Target, a GNAT-family acetyltransferase from Gammaproteobacteria, possibly one domain of it: MPYQPIFELTHNHTLELLALYRKQWWSTSRTLEQTQLCIENSTLCVGIVNEEQQLIGFARVLSDKVFKALIFDVIVDSDYQGQGISTLNLDCIKTHPSLARVQHFELYCLPDMFDFYRKQGFSDEVSGVKLMRLTNPILDNK
Binder, the starting nanobody (VHH) of 113 residues: QVQLQESGGGLVQAGGSLRLSCAASGNIYSFISMGWYRQAPGKEREFVAAIYGEVTTMYADSVKGRFTISRDNAKNTVYLQMNSLKPEDTAVYYCASGSLKYWGQGTQVTVSS

Co-folded model of the target and the binder:
Amino acid sequence: MPYQPIFELTHNHTLELLALYRKQWWSTSRTLEQTQLCIENSTLCVGIVNEEQQLIGFARVLSDKVFKALIFDVIVDSDYQGQGISTLNLDCIKTHPSLARVQHFELYCLPDMFDFYRKQGFSDEVSGVKLMRLTNPILDNK
Amino acid sequence: QVQLQESGGGLVQAGGSLRLSCAASGNIYSFISMGWYRQAPGKEREFVAAIYGEVTTMYADSVKGRFTISRDNAKNTVYLQMNSLKPEDTAVYYCASGSLKYWGQGTQVTVSS
């Protein structure tokens, strides 16, 4: 594949990422400031660029570099789907030297993605552990 | 369905060189990225080098400038050129797919002082 991973996003890549977020059902309202902050505060960001250096794939990681690496915001540009871009991105994350001693790589996905992530080595056999969420009441806007 | 076979290990004097090979067979998407790992006796397995896609490489600090990962897509083979070998490079070397799902059997590299 002619696509390459990058580990540092330029300002222009950040604008392109914002455009990608606006196409995702779970992130349509993200602002440029929020996008800049989540990149800055992520342990690792991996972008995938095409031959013109345009951002066509993205994922980010929050990690203590010891126990957990949480993978968020796995995106592939809709015009580039079905070409192994998410696989390349996840390969970069799982083998990145900064995460070499992390015990578990974890993510959230809908059940229709289980087959894809199982092919990447993930499993939903996690001893019955479930996600619990508190929506921050301070930010609740009536 | 993915199989990985290492070769090229052996005994070498400090300062010498070896070239490891990893022949891969199976699904082409399983080989988008490939890596080398090593495990010395009594130590945990550690990252050595990876190649992501066609040209993007990454190395452990302990091997930068001495080791080079490369690939030949026509042969479905990944190489690790190891130069300026040190006794601390002594280990079993494994190749693995980028998913870390598939691993070779390992090849022994022994560097004598």
């Amino acid at each position: 594949m002619p696509y390459q991973p990058i580990f540092e996003l330029t300002h222009n890549h950040t604008l392109e990422l914002l455009a990608l977020y606006r196409k995702q059902w779970w992130s349509t309202s993200r602002t440029l400031e929020q996008t800049q902050l989540c990149i800055e505060n992520s342990t690792l960001c991996v972008g995938i660029v095409n031959e013109e250096q345009q951002l066509i794939g993205f994922a980010r990681v929050l990690s203590d570099k010891v126990f957990k690496a949480l993978i968020f915001d796995v995106i592939v540009d809709s015009d580039y789907q079905g070409q192994g871009i998410s696989t390349l991105n996840l390969d970069c994350i799982k083998t990145h030297p900064s995460l070499a001693r992390v015990q578990h790589f974890e993510l959230y996905c809908l059940p229709d993605m289980f087959d894809f992530y199982r092919k990447q080595g993930f499993s939903d056999e996690v001893s019955g552990v479930k996600l619990m969420r508190l929506t921050n009441p301070i930010l609740d806007n009536k | 369905q993915v199989q990985l076979q290492e070769s090229g290990g052996g005994l070498v004097q400090a300062g010498g060189s070896l070239r490891l090979s990893c022949a891969a067979s199976g699904n082409i998407y399983s080989f988008i990225s490939m890596g080398w790992y090593r495990q010395a006796p009594g130590k945990e397995r550690e990252f050595v080098a990876a190649i992501y896609g066609e040209v993007t490489t990454m190395y452990a600090d302990s091997v930068k400038g001495r080791f080079t990962i490369s690939r030949d897509n026509a042969k479905n083979t990944v190489y690790l050129q190891m130069n300026s070998l040190k006794p601390e490079d002594t280990a079993v070397y494994y190749c693995a797919s980028g998913s870390l799902k598939y691993w070779g059997q390992g090849t022994q590299v022994t560097v004598s002082s």

Residues were numbered sequentially along each chain as shown, not by an antibody scheme. The nanobody sat against a target helix that presented Thr87, Leu88, Asp91, Cys92, Lys94 and Thr95, with Met1, Pro5, Phe7, His96 and Pro97 close by. The site was therefore mixed: a greasy patch at the chain start and beyond the helix end, and polar or charged groups along the helix itself. In the starting design, the binder's first loop (CDR1) lay over the helix and Met1. Tyr52 in the second loop (CDR2) packed on Asp91, Cys92 and Thr95 and hydrogen-bonded to Thr95, and Met58 covered Phe7, His96 and Pro97. The third loop (CDR3) reached Asp91, Lys94 and Thr95.

The structures and the effects described here all came from computation; no experiment has tested any of them.

The first variant combined tyrosine 29 to tryptophan, serine 99 to lysine and leucine 100 to histidine. Predicted affinity was much lower, and the starting design stayed the best design so far. Tyr29 had packed on the target's Gln83 and Gly84, the backbone of Ser99 had hydrogen-bonded to Asp91 and Lys94, and Leu100 had rested on Thr95. None of the three replacements could be placed reliably in the model. One likely factor was size, since lysine is far bulkier than the serine that had fitted closely there.

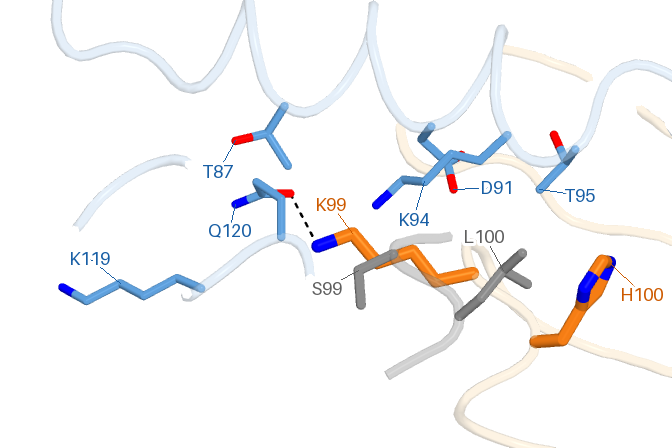
Close-up of serine 99 to lysine and leucine 100 to histidine, with the old side chains in gray, the new ones in orange and target residues including Asp91, Lys94 and Thr95 in blue. Dashes in these pictures mark polar contacts in a single prediction; only those that persist from model to model count as bonds in the text.

Next, glycine 98 to glutamate was paired with serine 99 to phenylalanine, both in CDR3. The calculation strongly disfavored the pair, so the starting design was kept. Gly98 had made only marginal contact with Asp91, Lys94 and Thr95, while Ser99 held its backbone hydrogen bonds and touched Gln120. Neither new side chain found a dependable position. Glutamate probably suffered from bringing a negative charge near the target's Asp91.

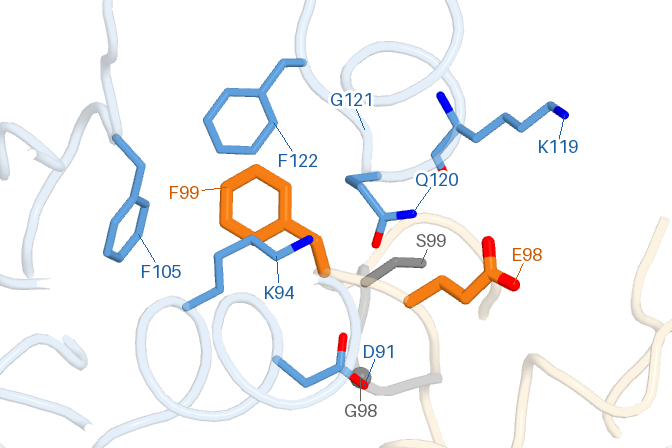
Close-up of glycine 98 to glutamate and serine 99 to phenylalanine, laid onto the earlier design's pose, near Asp91, Lys94 and Gln120.

Glycine 98 to asparagine and lysine 101 to histidine made up another CDR3 variant. Its predicted affinity was lower, though not drastically, and it was not carried forward. Gly98 had been in slight contact with the helix, and Lys101 had only grazed the target's Arg118 and Lys119. The model was unsure where either replacement belonged. Asparagine may simply have been too large for a spot that glycine had left open; the sparse contacts of Lys101 explained little.

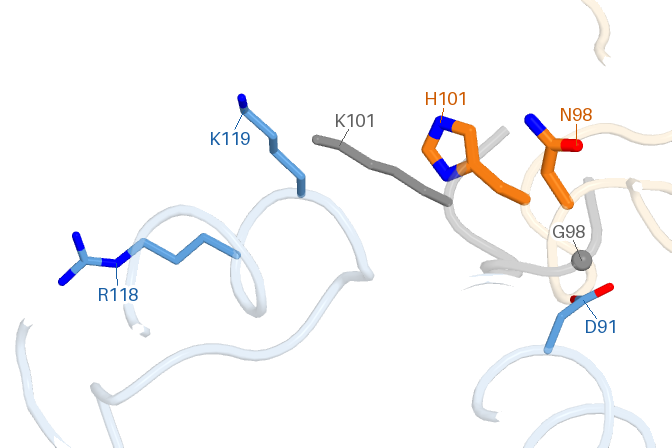
Close-up of glycine 98 to asparagine and lysine 101 to histidine, near Asp91, Arg118 and Lys119.

In CDR1, tyrosine 29 to isoleucine was tried with isoleucine 32 to glutamate. Predicted affinity fell sharply, and the starting design remained in place. Tyr29 had packed on Gln83 and Gly84, and Ile32 on Met1, Gly84, Thr87 and Leu88. Both contacts became uncertain. A charged glutamate was probably a poor match for the nonpolar side chains of Met1 and Leu88.

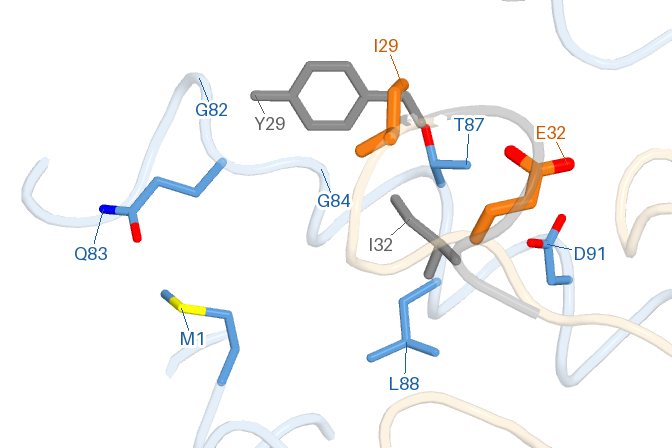
Close-up of tyrosine 29 to isoleucine and isoleucine 32 to glutamate, near Met1, Gln83, Gly84, Thr87 and Leu88.

One edit in each binding loop came together in the following variant: serine 33 to leucine, glutamate 54 to arginine and leucine 100 to tryptophan. Predicted affinity was higher, and this became the best design so far. Ser33 had hydrogen-bonded to Asp91; Leu33 gave that up and packed on Asp91 and Cys92. Glu54 had contacted Met1, whereas Arg54 hydrogen-bonded to Gln4 through its backbone. Trp100 kept the contact with Thr95. The whole pose shifted, and Tyr52 gained Pro5 and Phe7 as neighbors, while Tyr29 and Ile32 lost some contacts with the target. The added nonpolar contact around Tyr52 may have helped, but the gain could not be assigned to any single edit.

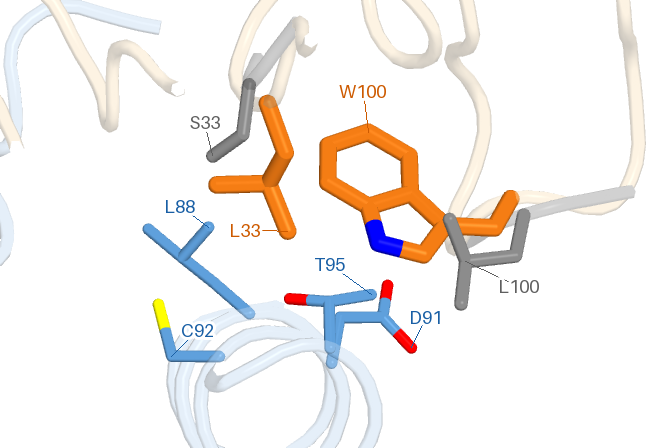
Close-up of serine 33 to leucine and leucine 100 to tryptophan, with the old binder laid onto the new pose, near Leu88, Asp91, Cys92 and Thr95.

Two neighboring CDR1 positions then changed at once, isoleucine 32 to serine and leucine 33 to proline. The calculation favored the variant, which replaced its parent as the best design so far. Ile32 had packed on Met1 and Leu88, and Ser32 made no lasting contact with the target. Pro33 kept Asp91 and Cys92 and added Thr95. Nearby, Tyr29 now reached Leu88 and Asp91, and Phe31 covered Met1. Tyr52 lost its backbone hydrogen bond to Gln4 and one of its bonds to Thr95. Aromatic packing by Phe31 on Met1 possibly made up for the loss of Ile32.

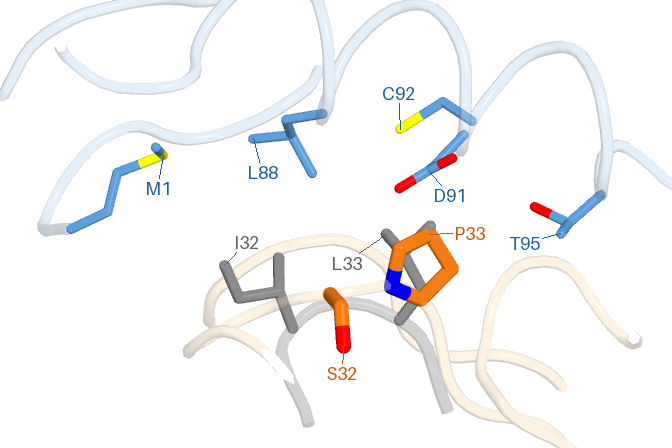
Close-up of isoleucine 32 to serine and leucine 33 to proline, near Met1, Leu88, Asp91, Cys92 and Thr95.

In CDR2, tyrosine 52 to asparagine was joined by valine 55 to isoleucine. Predicted affinity was much lower, and the edits were dropped. Tyr52 had packed on Pro5, Phe7, Cys92 and Thr95, with its side chain hydrogen-bonded to the backbone of Thr95; Val55 had held Gln4 through a backbone hydrogen bond. Neither replacement was placed with any certainty. Asparagine, small and without a ring, probably could not fill the space tyrosine had occupied.

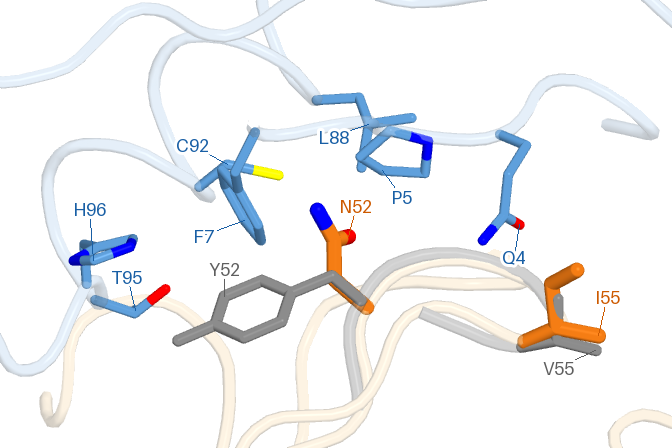
Close-up of tyrosine 52 to asparagine and valine 55 to isoleucine, laid onto the earlier design's pose, near Gln4, Pro5, Phe7, Cys92 and Thr95.

Tyrosine 29 to tryptophan and tyrosine 52 to methionine were tested as a pair. The result was strongly disfavored by the calculation, leaving the best design so far unchanged. By this stage Tyr29 packed on Thr87, Leu88 and Asp91 and hydrogen-bonded to Asp91, while Tyr52 bridged Pro5, Phe7, Cys92 and Thr95. Both new side chains were left without a trustworthy position. Methionine is nonpolar and flexible, but it lacks the hydroxyl that had served Tyr52, a plausible part of the cost.

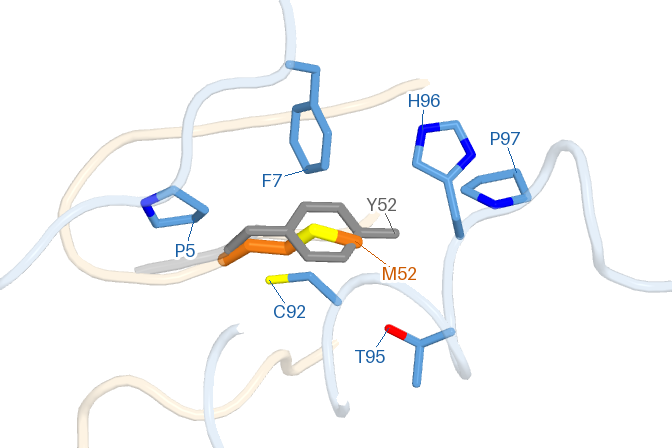
Close-up of tyrosine 52 to methionine, near Pro5, Phe7, Cys92, Thr95 and Pro97.

Tyrosine 52 to aspartate, combined with tryptophan 100 to glutamate, also gave a much lower predicted affinity, and nothing was carried forward. Tyr52 had its usual contacts with Pro5, Phe7, Cys92 and Thr95, and Trp100 lay on Thr95. The model lost confidence in both positions. Two negative charges had replaced two aromatic rings, and aspartate in particular was likely ill suited to a setting that included Pro5 and Phe7.

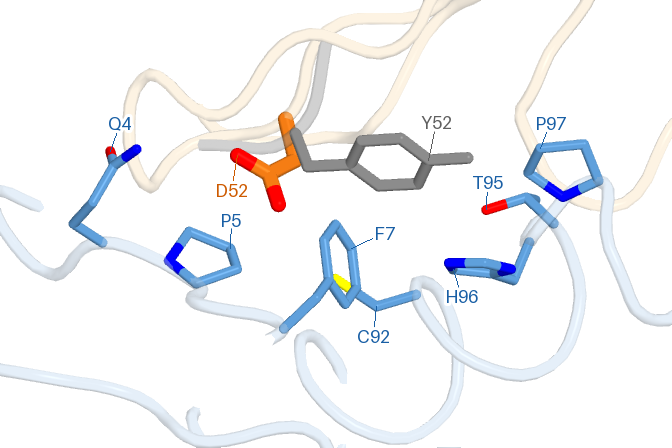
Close-up of tyrosine 52 to aspartate, laid onto the earlier design's pose, near Pro5, Phe7, Cys92 and Thr95.

With phenylalanine 31 to isoleucine and tryptophan 100 to arginine, predicted affinity again dropped a long way, and the best design so far stood. Phe31 had packed on the target's Met1, and Trp100 on Thr95. Neither contact could be confirmed for the new residues. Both edits removed an aromatic ring, which may have cost packing at each end.

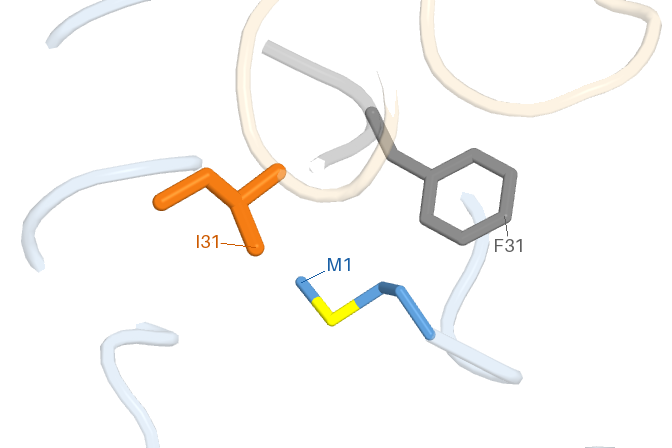
Close-up of phenylalanine 31 to isoleucine, near Met1.

Threonine was introduced twice in one variant, as tyrosine 29 to threonine and serine 99 to threonine. Predicted affinity was lower, by a moderate margin, and the variant was set aside. Tyr29 had packed on Thr87, Leu88 and Asp91 and hydrogen-bonded to Asp91; Thr29 held no lasting contact. Ser99 had hydrogen-bonded to Asp91 and packed on Lys94, whereas Thr99 packed on Asp91 and Thr95. The binder's framework residue Glu44 gained a salt bridge with the target's Arg101, but Pro33 lost Cys92 and Tyr52 lost its packing on Thr95. Thr29 was probably too short to replace the tyrosine.

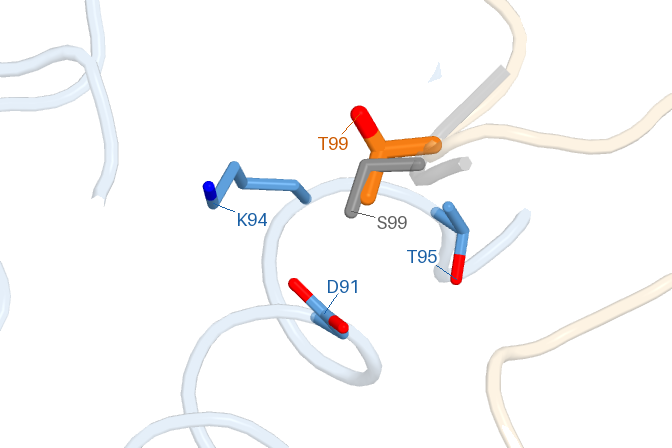
Close-up of serine 99 to threonine, near Asp91, Lys94 and Thr95.

Serine 30 to methionine accompanied tyrosine 52 to leucine. The calculation disfavored the pair strongly, and the parent was retained. Ser30 had made no steady contact with the target, so its contacts offered no explanation. Tyr52 had packed on Pro5, Phe7, Cys92 and Thr95 and bonded to the Thr95 backbone. Leucine could keep some greasy contact but not the hydrogen bond, which may have mattered; its modelled position was unreliable.

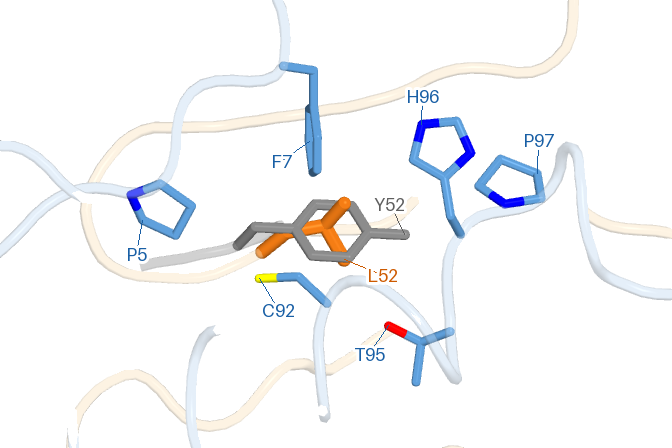
Close-up of tyrosine 52 to leucine, laid onto the earlier design's pose, near Pro5, Phe7, Cys92 and Thr95.

A triple variant carried phenylalanine 31 to aspartate, proline 33 to valine and tyrosine 52 to glutamine. Predicted affinity was much lower, and none of the edits was kept. Phe31 had covered Met1, Pro33 had packed on Asp91, Cys92 and Thr95, and Tyr52 had linked the helix end to Pro5 and Phe7. All three contacts became uncertain. Exchanging two aromatic residues for polar or charged ones probably weakened the nonpolar packing, though the share of each edit remained unknown.

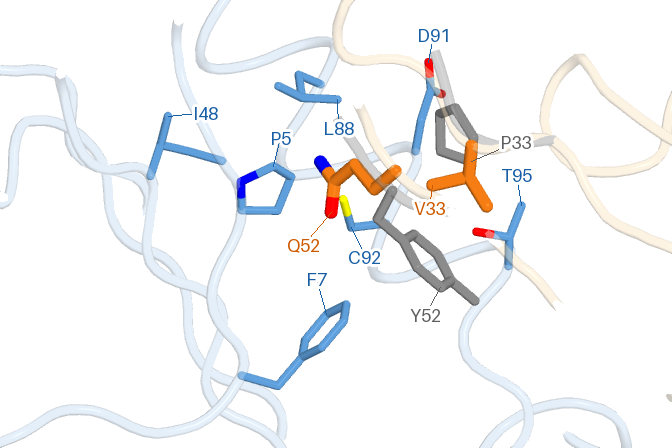
Close-up of proline 33 to valine and tyrosine 52 to glutamine, laid onto the earlier design's pose, near Pro5, Phe7, Asp91, Cys92 and Thr95.

Another triple variant joined tyrosine 52 to phenylalanine, glycine 53 to aspartate and serine 99 to arginine. It was strongly disfavored by the calculation, and the best design so far did not change. Phenylalanine kept the ring of Tyr52 but not the hydroxyl that had bonded to the Thr95 backbone. Gly53 had lightly touched Gln4 and Pro5, and Ser99 had contacted Asp91 and Lys94. No new residue was placed securely. Arginine was probably too bulky for the position of Ser99, but the effects could not be separated.

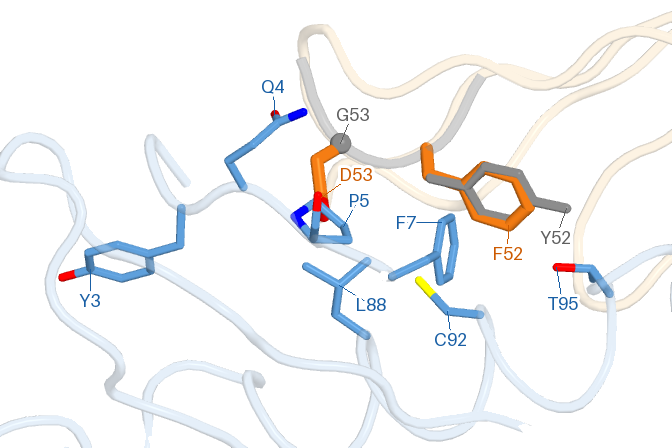
Close-up of tyrosine 52 to phenylalanine and glycine 53 to aspartate, laid onto the earlier design's pose, near Gln4, Pro5, Phe7 and Thr95.

Methionine 58 to valine was combined with serine 99 to alanine. Predicted affinity was higher, and the variant became the best design so far. Met58 had packed on Phe7, His96 and Pro97; Val58 kept Phe7 and Pro97. Ser99 had hydrogen-bonded to Asp91 and packed on Lys94, while Ala99 only skimmed the helix. Pro33 also lost Thr95. Since contacts were mostly lost, they did not explain the gain; the compact, nonpolar valine at least still suited Phe7 and Pro97.

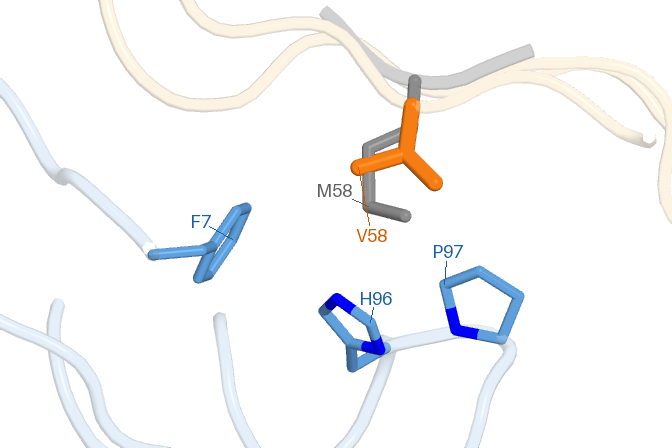
Close-up of methionine 58 to valine, near Phe7, His96 and Pro97.

This variant was the overall best, with the sequence: QVQLQESGGGLVQAGGSLRLSCAASGNIYSFSPMGWYRQAPGKEREFVAAIYGRVTTVYADSVKGRFTISRDNAKNTVYLQMNSLKPEDTAVYYCASGAWKYWGQGTQVTVSS

It differed from the starting design by serine 32, proline 33, arginine 54, valine 58, alanine 99 and tryptophan 100, and its predicted affinity was much higher.

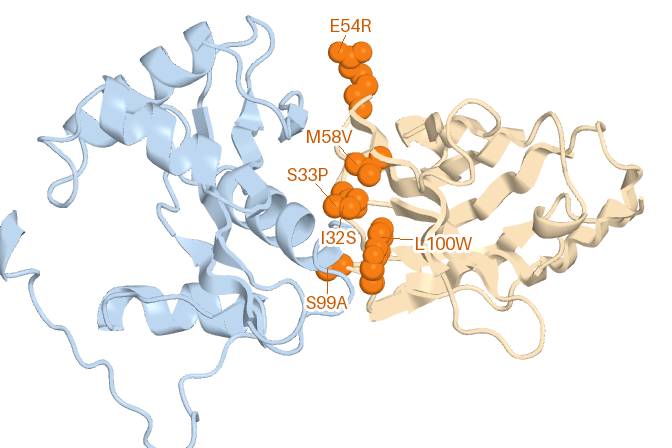
The whole final complex, with the target in pale blue, the binder in pale orange and the side chains that differ from the start as orange spheres.

Every variant changed at least two residues, so the lessons for single positions are tentative. The predictions favored a tyrosine at position 52, where a ring and a hydroxyl together served Pro5, Phe7, Cys92 and Thr95; asparagine, aspartate, glutamine, methionine, leucine and phenylalanine all appeared in much weaker predicted binders. Tyr29 was similarly hard to replace: tryptophan, isoleucine and threonine each accompanied a loss. Phe31 suited Met1 better than isoleucine or aspartate seemed to.

At position 33, leucine and then proline came with gains, while valine appeared only in a failed triple variant. Position 32 accepted serine but not, apparently, glutamate. Tryptophan was favored at position 100 for contact with Thr95, over histidine, glutamate or arginine. Valine at position 58 suited Phe7 and Pro97, and backbone hydrogen bonds from residues 52, 54 and 55 held Gln4.

Small residues were favored where CDR3 met the helix. Alanine accompanied a gain at position 99, whereas lysine, phenylalanine, arginine and, less severely, threonine accompanied losses; at position 98, glycine outlasted glutamate and asparagine. Overall, the predictions favored aromatic and compact nonpolar side chains around Met1, Pro5, Phe7 and Pro97, a hydroxyl-bearing ring facing Thr95 and another facing Asp91, and little bulk beside Asp91 and Lys94. They advised against putting charge in place of the aromatic contacts.